Side-chain replacements in a minibinder against an archaeal DUF2551 protein

An arginine on one helix of the target, an archaeal DUF2551 domain-containing protein, stood out in the starting complex. Its charged tip paired with acidic side chains of the 70-residue minibinder, while its long stem offered a surface to lean on. All structures and outcomes here come from computational prediction, and real binding may differ.

Target sequence: MIKYLGRDESGIRKVVLNLFLTGDKFTTGEVYEFLDSGEFEVSYRGVSAMVGLMNTRLGILSINVTGDHNVYSLKNTYKTIVGSVLENY

Starting binder: SIDFGKYNKLSPKEKKKLRKVLREYLKKKYGIDDKEADYILRAIIAMANDLGGELTLEEGIEDYKEAEKF

Modelled complex:
Amino acid sequence: MIKYLGRDESGIRKVVLNLFLTGDKFTTGEVYEFLDSGEFEVSYRGVSAMVGLMNTRLGILSINVTGDHNVYSLKNTYKTIVGSVLENY
Amino acid sequence: SIDFGKYNKLSPKEKKKLRKVLREYLKKKYGIDDKEADYILRAIIAMANDLGGELTLEEGIEDYKEAEKF
Repeated sequence: MIKYLGRDESGIRKVVLNLFLTGDKFTTGEVYEFLDSGEFEVSYRGVSAMVGLMNTRLGILSINVTGDHNVYSLKNTYKTIVGSVLENY
Repeated sequence: SIDFGKYNKLSPKEKKKLRKVLREYLKKKYGIDDKEADYILRAIIAMANDLGGELTLEEGIEDYKEAEKF
């Protein structure tokens, strides 16, 4: 977690984690639109890859694939840890 | 290339076999370990589901290389 944020030169990873901490469920498209409106230069595919690795590599996001689009949320067991890390960064 | 959009329609046995084959391919071609290949492959499968299955393995790899850039 700390190592992941330490590689975040643009601040995108921190912003996405804060989005999931303060919100509930987001589709890939909703994350993309949030970042795109926030002056980040992102592509839909780049955002999809980023949240995908948050789910698979970090293991902090849950994914629901039953609908037309993936729906991501922060795992409840990680909310306190993510909150603490973001406050100290 | 492989149509990952149909992945969720595969049986558990078919899913396991395909993942094993593709993990070995990724390890060989890109020189990554088994753990990293597994993380990347599962993320590409999820991304393909989001794109309606129109994603080649090599396109997915390129996207994840970009997502891991600084």

That arginine was target R45, met by E59 and D63 of binder helix 3. Binder E36 and E68 paired with target R57, and helix 2 ran past target T56 to a polar patch formed by target T28, Y44 and N70. Each mutant was built on the working design, meaning the best one so far. Below, residues belong to the binder unless marked as the target's.

With R42Q, A46M and Y64W in place, the target was predicted to be engaged worse than by the starting design. R42 had rested on target T56, the A46 backbone had hydrogen-bonded to target N70, and Y64 had covered target L53. The mutant had no reliable pose. Added bulk may have crowded the interface, but no single replacement could be blamed.

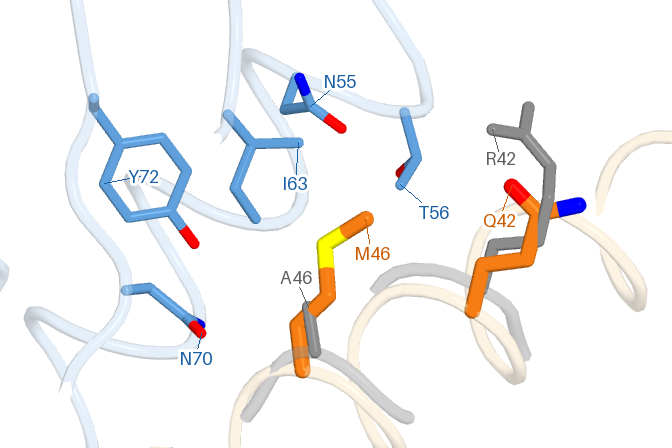
A46M and R42Q near target T56, I63 and N70, with old side chains gray, new ones orange and target residues blue. Dashes in these pictures mark polar contacts in a single prediction; the discussion ignores those that don't recur across predictions.

Following E36Q, M47Y and E68I, the modelled complex showed impaired binding. Both acids facing target R57 were neutralized, and a rigid ring replaced the flexible methionine lying against target S48 and A49. Either change could plausibly explain why the binder found no settled position.

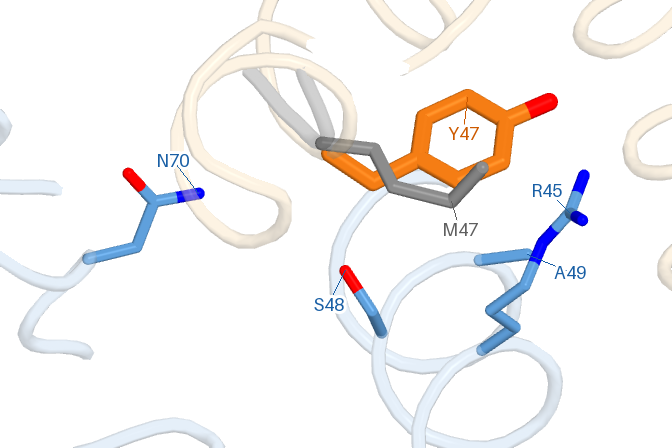
M47Y beside target R45, S48 and A49.

Against the target, the E36R and E68S mutant was computed to perform on par with the working design, and it was not kept. R36 made no lasting contact, and S68 only grazed target R13 and L53. The salt bridges to target R57 vanished, as did that from E59 to target R45, suggesting that they contributed little at this stage.

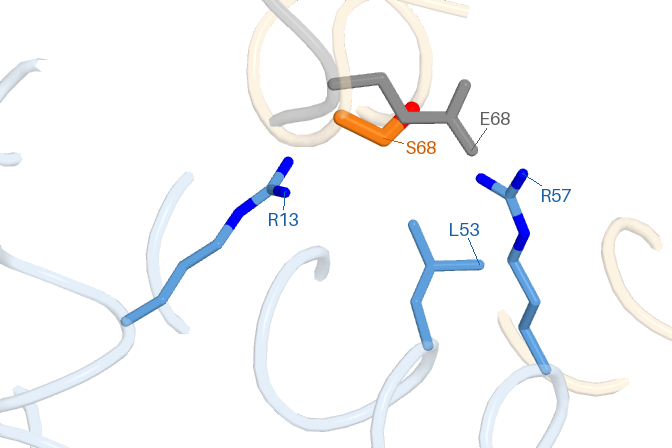
E68S with target R13, L53 and R57.

M47L, D50T and E59K together probably impaired binding, going by the prediction, which left the pose uncertain. D50 in helix 2 had hydrogen-bonded to target T28, Y44 and the N70 backbone, a network threonine might struggle to reproduce. E59K also put a positive charge where an acid had met target R45, while M47L added branching near target S48.

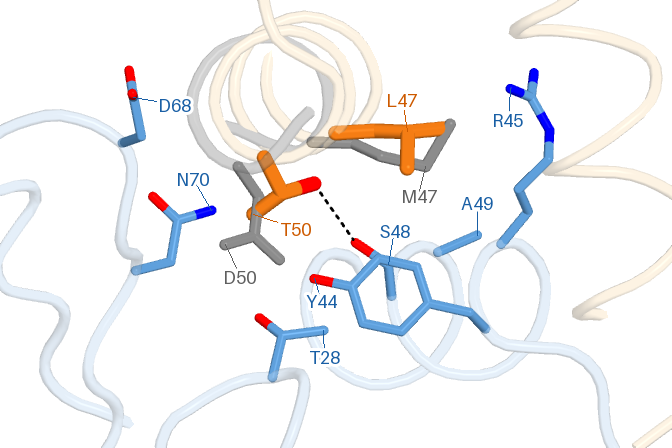
D50T and M47L near target T28, Y44, S48 and N70.

When introduced into this binder, D50P, Y64F and F70Y impaired predicted binding. No dependable pose emerged. Proline removes the hydrogen-bonding side chain at position 50 and tends to disrupt helices, making it a reasonable suspect. Y64 had lain on target L53, while the terminal F70 had only brushed target R7 and E9.

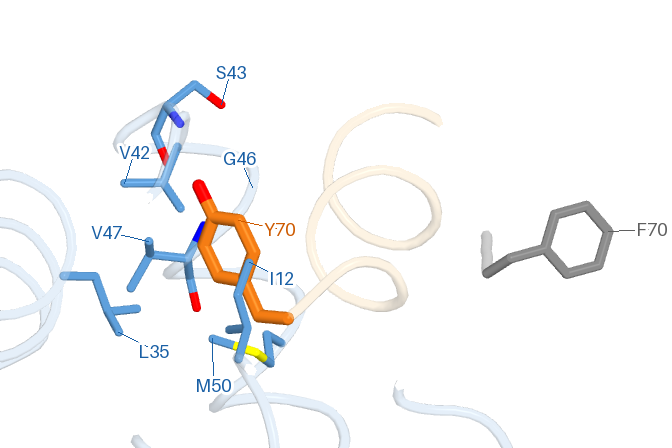
F70Y near target I12, V42 and M50, with the mutant laid onto the earlier design's pose.

Y39R and D50E weakened predicted binding. Y39 in helix 2 had lain across target T56 and R57, with a backbone hydrogen bond to the threonine. An arginine there might be repelled by target R57, but without a trustworthy pose its effect could not be separated from that of the longer acid at position 50.

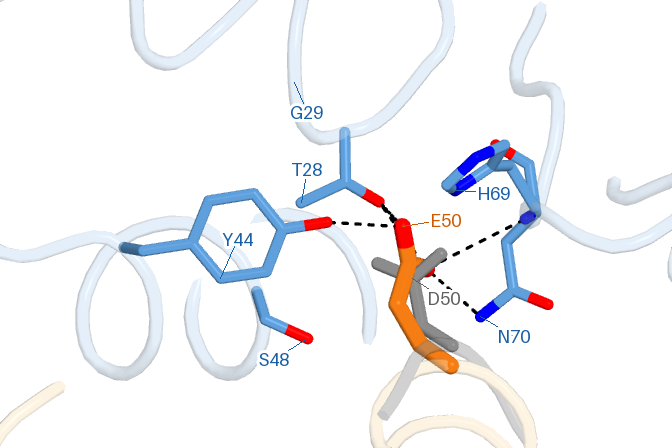
D50E beside target T28, Y44 and N70.

With N8W, A46I and E68Y in place, the target was predicted to be engaged about as well as by the working design, which stayed unchanged. Loop residue W8 newly reached target V65, and I46 kept its backbone bond while adding contact with target G52 and I63. Y68 exchanged the target R57 salt bridge for packing against target Y4, R13, M50 and L53, plus a hydrogen bond to that methionine's backbone. The extra contact brought no clear gain.

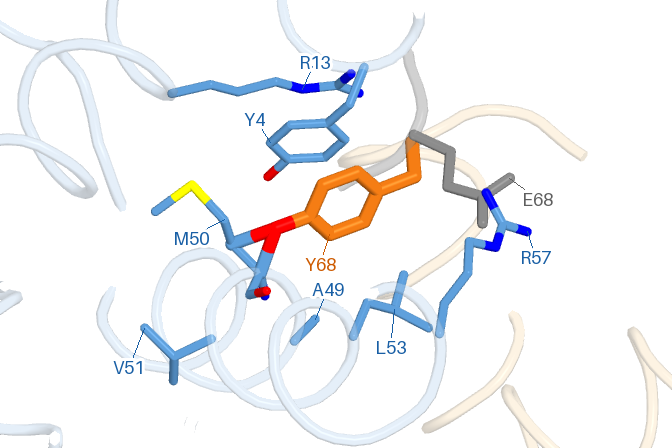
E68Y among target Y4, R13, M50, L53 and R57.

Following D50Y, L55Y and F70Y, the computed complex showed impaired binding and no well-defined arrangement. Loop residues L55 and F70 had scarcely met the target, so the likelier cause was a bulky ring replacing D50 in the polar patch around target T28.

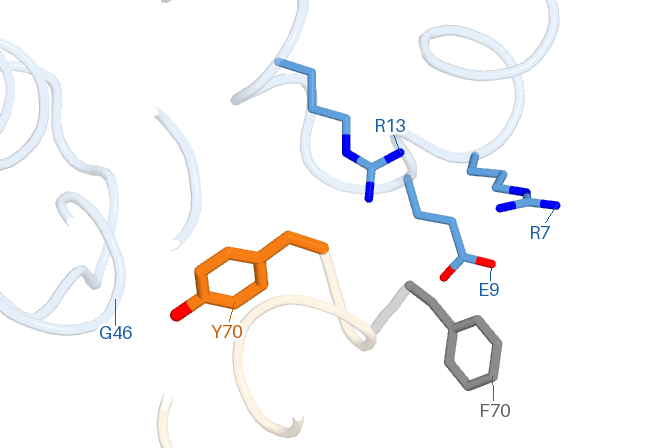
F70Y near target R7, E9 and R13, with the mutant superimposed on the earlier design's pose.

Against the target, the E24K, N49H and F70Y mutant was predicted to perform far better, and it became the working design. Where F70 had been peripheral, Y70 settled into a largely hydrophobic pocket of target I12, V42, G46, V47 and M50. It hydrogen-bonded to the target S43 backbone and, through its own backbone, to target S10. Nearby, E66 gained contacts with target S43 and G46.

In helix 2, H49 kept the bond to target N70 and added packing and a backbone hydrogen bond at target V65, while K24 in helix 1 stayed off the interface. The earlier mutants carrying F70Y had both lost D50, so the tyrosine may need an intact polar patch, or help from H49.

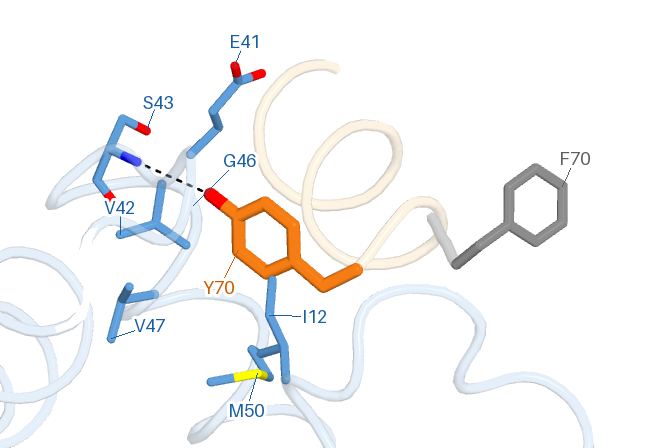
F70Y among target I12, V42, S43 and M50, with the old binder laid onto the new pose.

A46L, L55I and E66P probably impaired binding severely, as the model had it, and left the binder without a convincing placement. Proline removed the glutamate that bonded to target S43 and may have distorted helix 3 just ahead of Y70. The larger residue near target N70, at position 46, may also have contributed, whereas L55 had hardly touched target R45.

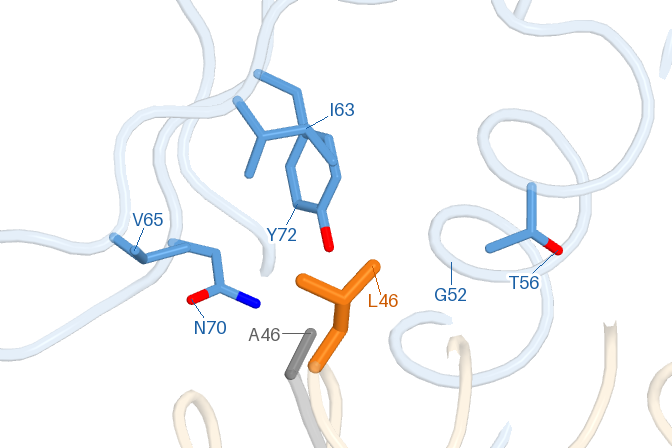
A46L near target G52, I63 and N70.

When introduced into this binder, D3S, D50E and D63A improved predicted binding, and all were carried forward. E50 kept the hydrogen bonds to target T28, Y44 and the N70 backbone, though not the one D50 had by then made to target H69. A63 gave up a salt bridge but still leaned on target R45, now joined by L55. H49 traded its bond with target N70 for the target G67 backbone, L51 eased off target Y44, and position 3 remained out of contact. Since D50E was acceptable here, Y39R looked the likelier culprit in their earlier pairing.

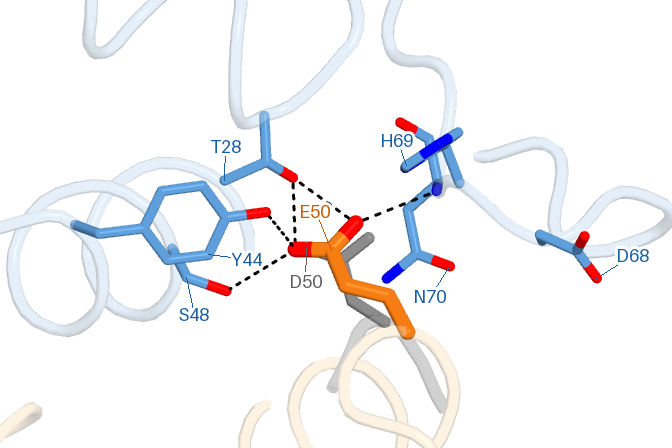
D50E with target T28, Y44, H69 and N70.

L51W, L55K and Y70F greatly weakened predicted binding. F70 occupied the same pocket but lacked the tyrosine's hydrogen bonds to target S10 and S43, hinting that the ring alone was insufficient. K55 also lost contact with the like-charged target R45, whose salt bridge shifted from E59 to E66. New packing by W51 on target Y44 and R45 did not compensate.

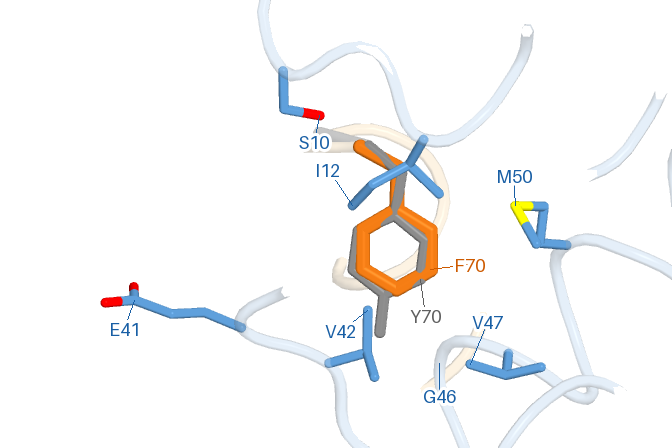
Y70F among target S10, I12, V42 and M50.

With E36K and E59Y in place, the target was predicted to be engaged worse than by the working design. K36 lost hold of target R57, and Y59 lay against target R45 without pairing with its charge. E66 turned toward that arginine, leaving target G46 and the S43 backbone. Because an earlier mutant had tolerated losing these salt bridges, this rearrangement may have mattered as much as the charges.

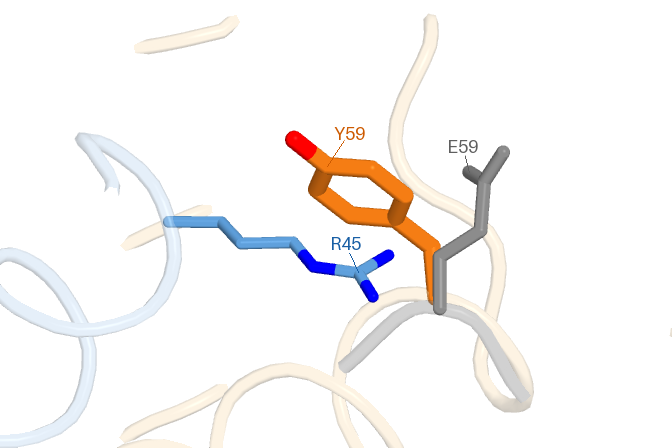
E59Y beside target R45.

Following E36W and I40Q, both in helix 2, the modelled complex showed sharply impaired binding. W36 lay on target L53 and R57, but the arginine lost its salt bridges with both positions 36 and 68. Q40, like I40, only skimmed target L53, and A43 slipped off it. Bulk and a new polar group may have unsettled the fit around this leucine.

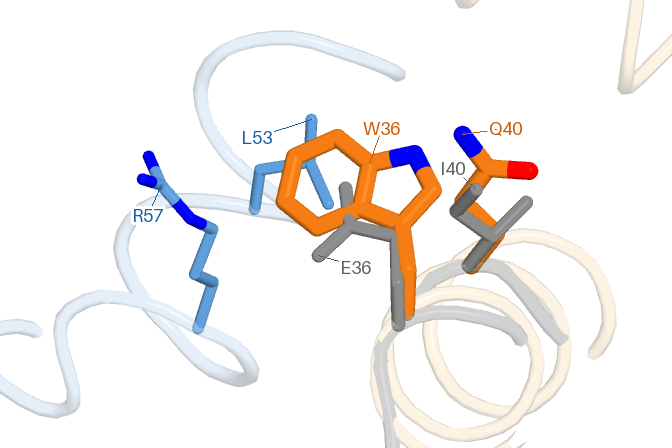
E36W and I40Q near target L53 and R57.

Against the target, the E36L, E59G and Y70L mutant was computed to perform far worse than the working design. L70 reached only target I12 and M50 and made no hydrogen bonds, apparently underfilling the pocket. L36 touched target R57 and G59 barely met target R45, neither able to form a salt bridge. Glycine may also have loosened helix 3.

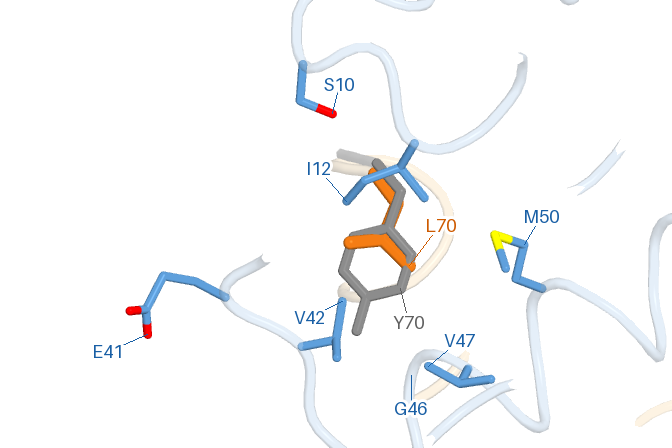
Y70L among target I12, V42, V47 and M50.

E50D and A63T probably impaired binding, according to the prediction. D50 bonded to target T28, S48 and N70 but missed target Y44. T63 stayed on target R45, where L51 took over from L55, and E66 lost its bond to the target S43 backbone. Aspartate had reached target Y44 in earlier designs, so a shift in overall seating seemed more plausible than simple lack of length.

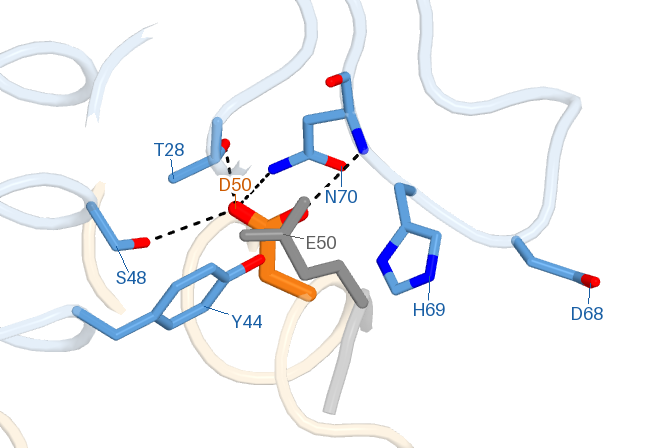
E50D beside target T28, Y44, S48 and N70.

When introduced into this binder, L18F and E54N improved predicted binding, and both joined the working design. Position 18 in helix 1 had no steady target contact before or after, and loop position 54 remained at the fringe of target R45. E50 gained a hydrogen bond to target N70, but the replaced residues' own contacts did not explain the improvement.

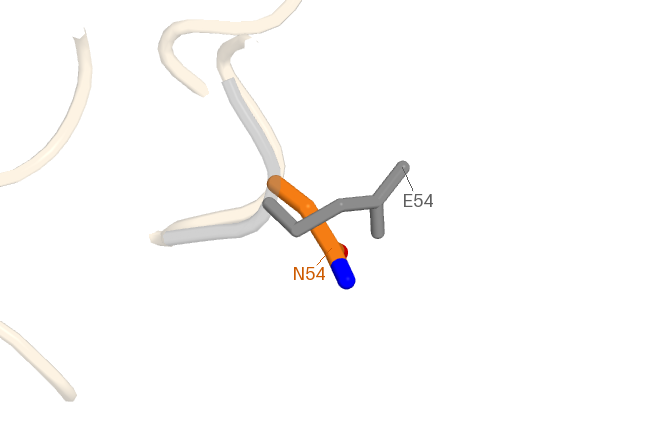
E54N, with no target residue close enough to be drawn.

I40V, E59D and E68L weakened predicted binding. D59 kept its charge but seemed too short to pair with target R45, and L68 could not form the salt bridge to target R57. V40 remained marginal at target L53, while E50 lost its newly gained bond to target N70.

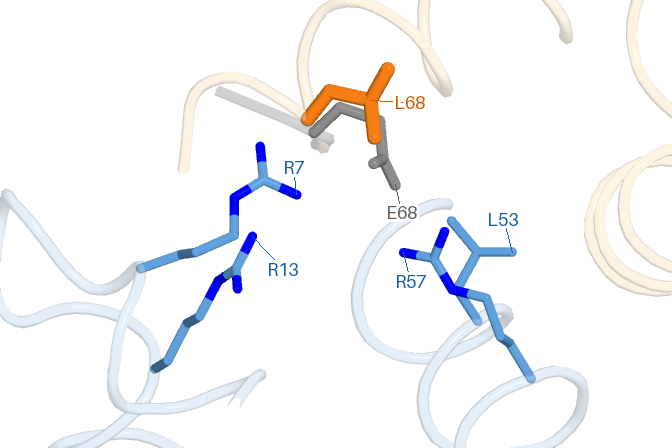
E68L near target R13, L53 and R57.

The best design overall carried D3S, L18F, E24K, N49H, D50E, E54N, D63A and F70Y. It had a confidently modelled interface and was predicted to bind far better than the start.

Final binder: SISFGKYNKLSPKEKKKFRKVLRKYLKKKYGIDDKEADYILRAIIAMAHELGGNLTLEEGIEAYKEAEKY

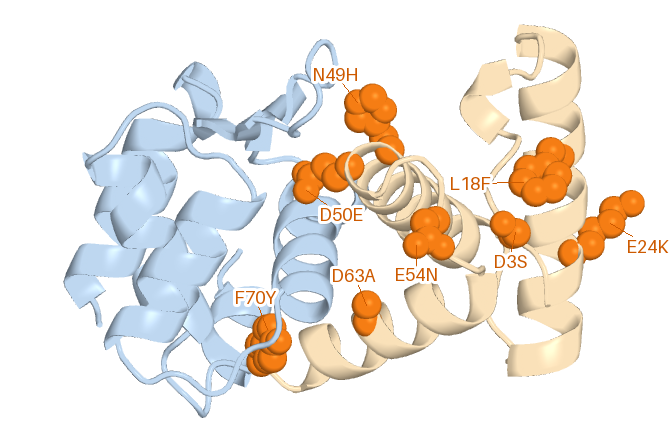
The whole final complex, with the target pale blue, the binder pale orange and side chains that differ from the start as orange spheres.

Since replacements always came in groups, the lessons for single positions are inferences. The predictions favored tyrosine at position 70, filling the pocket around target I12, V42 and M50 while bonding to the target S43 backbone, with E66 alongside. They also favored an acid at position 50 for target T28, Y44 and N70, preferably glutamate combined with alanine at 63, and histidine at 49 against target V65.

Target R45 was best served by glutamate at 59 and nonpolar contact from M47, L55 and A63. Target R57 was flanked by Y39, E36 and E68, although those acids had been dispensable in the starting design. The predictions argued against proline in the contacting helices, positive charges at 39, 55 or 59, and large hydrophobic groups that add contact at the expense of hydrogen bonds or salt bridges.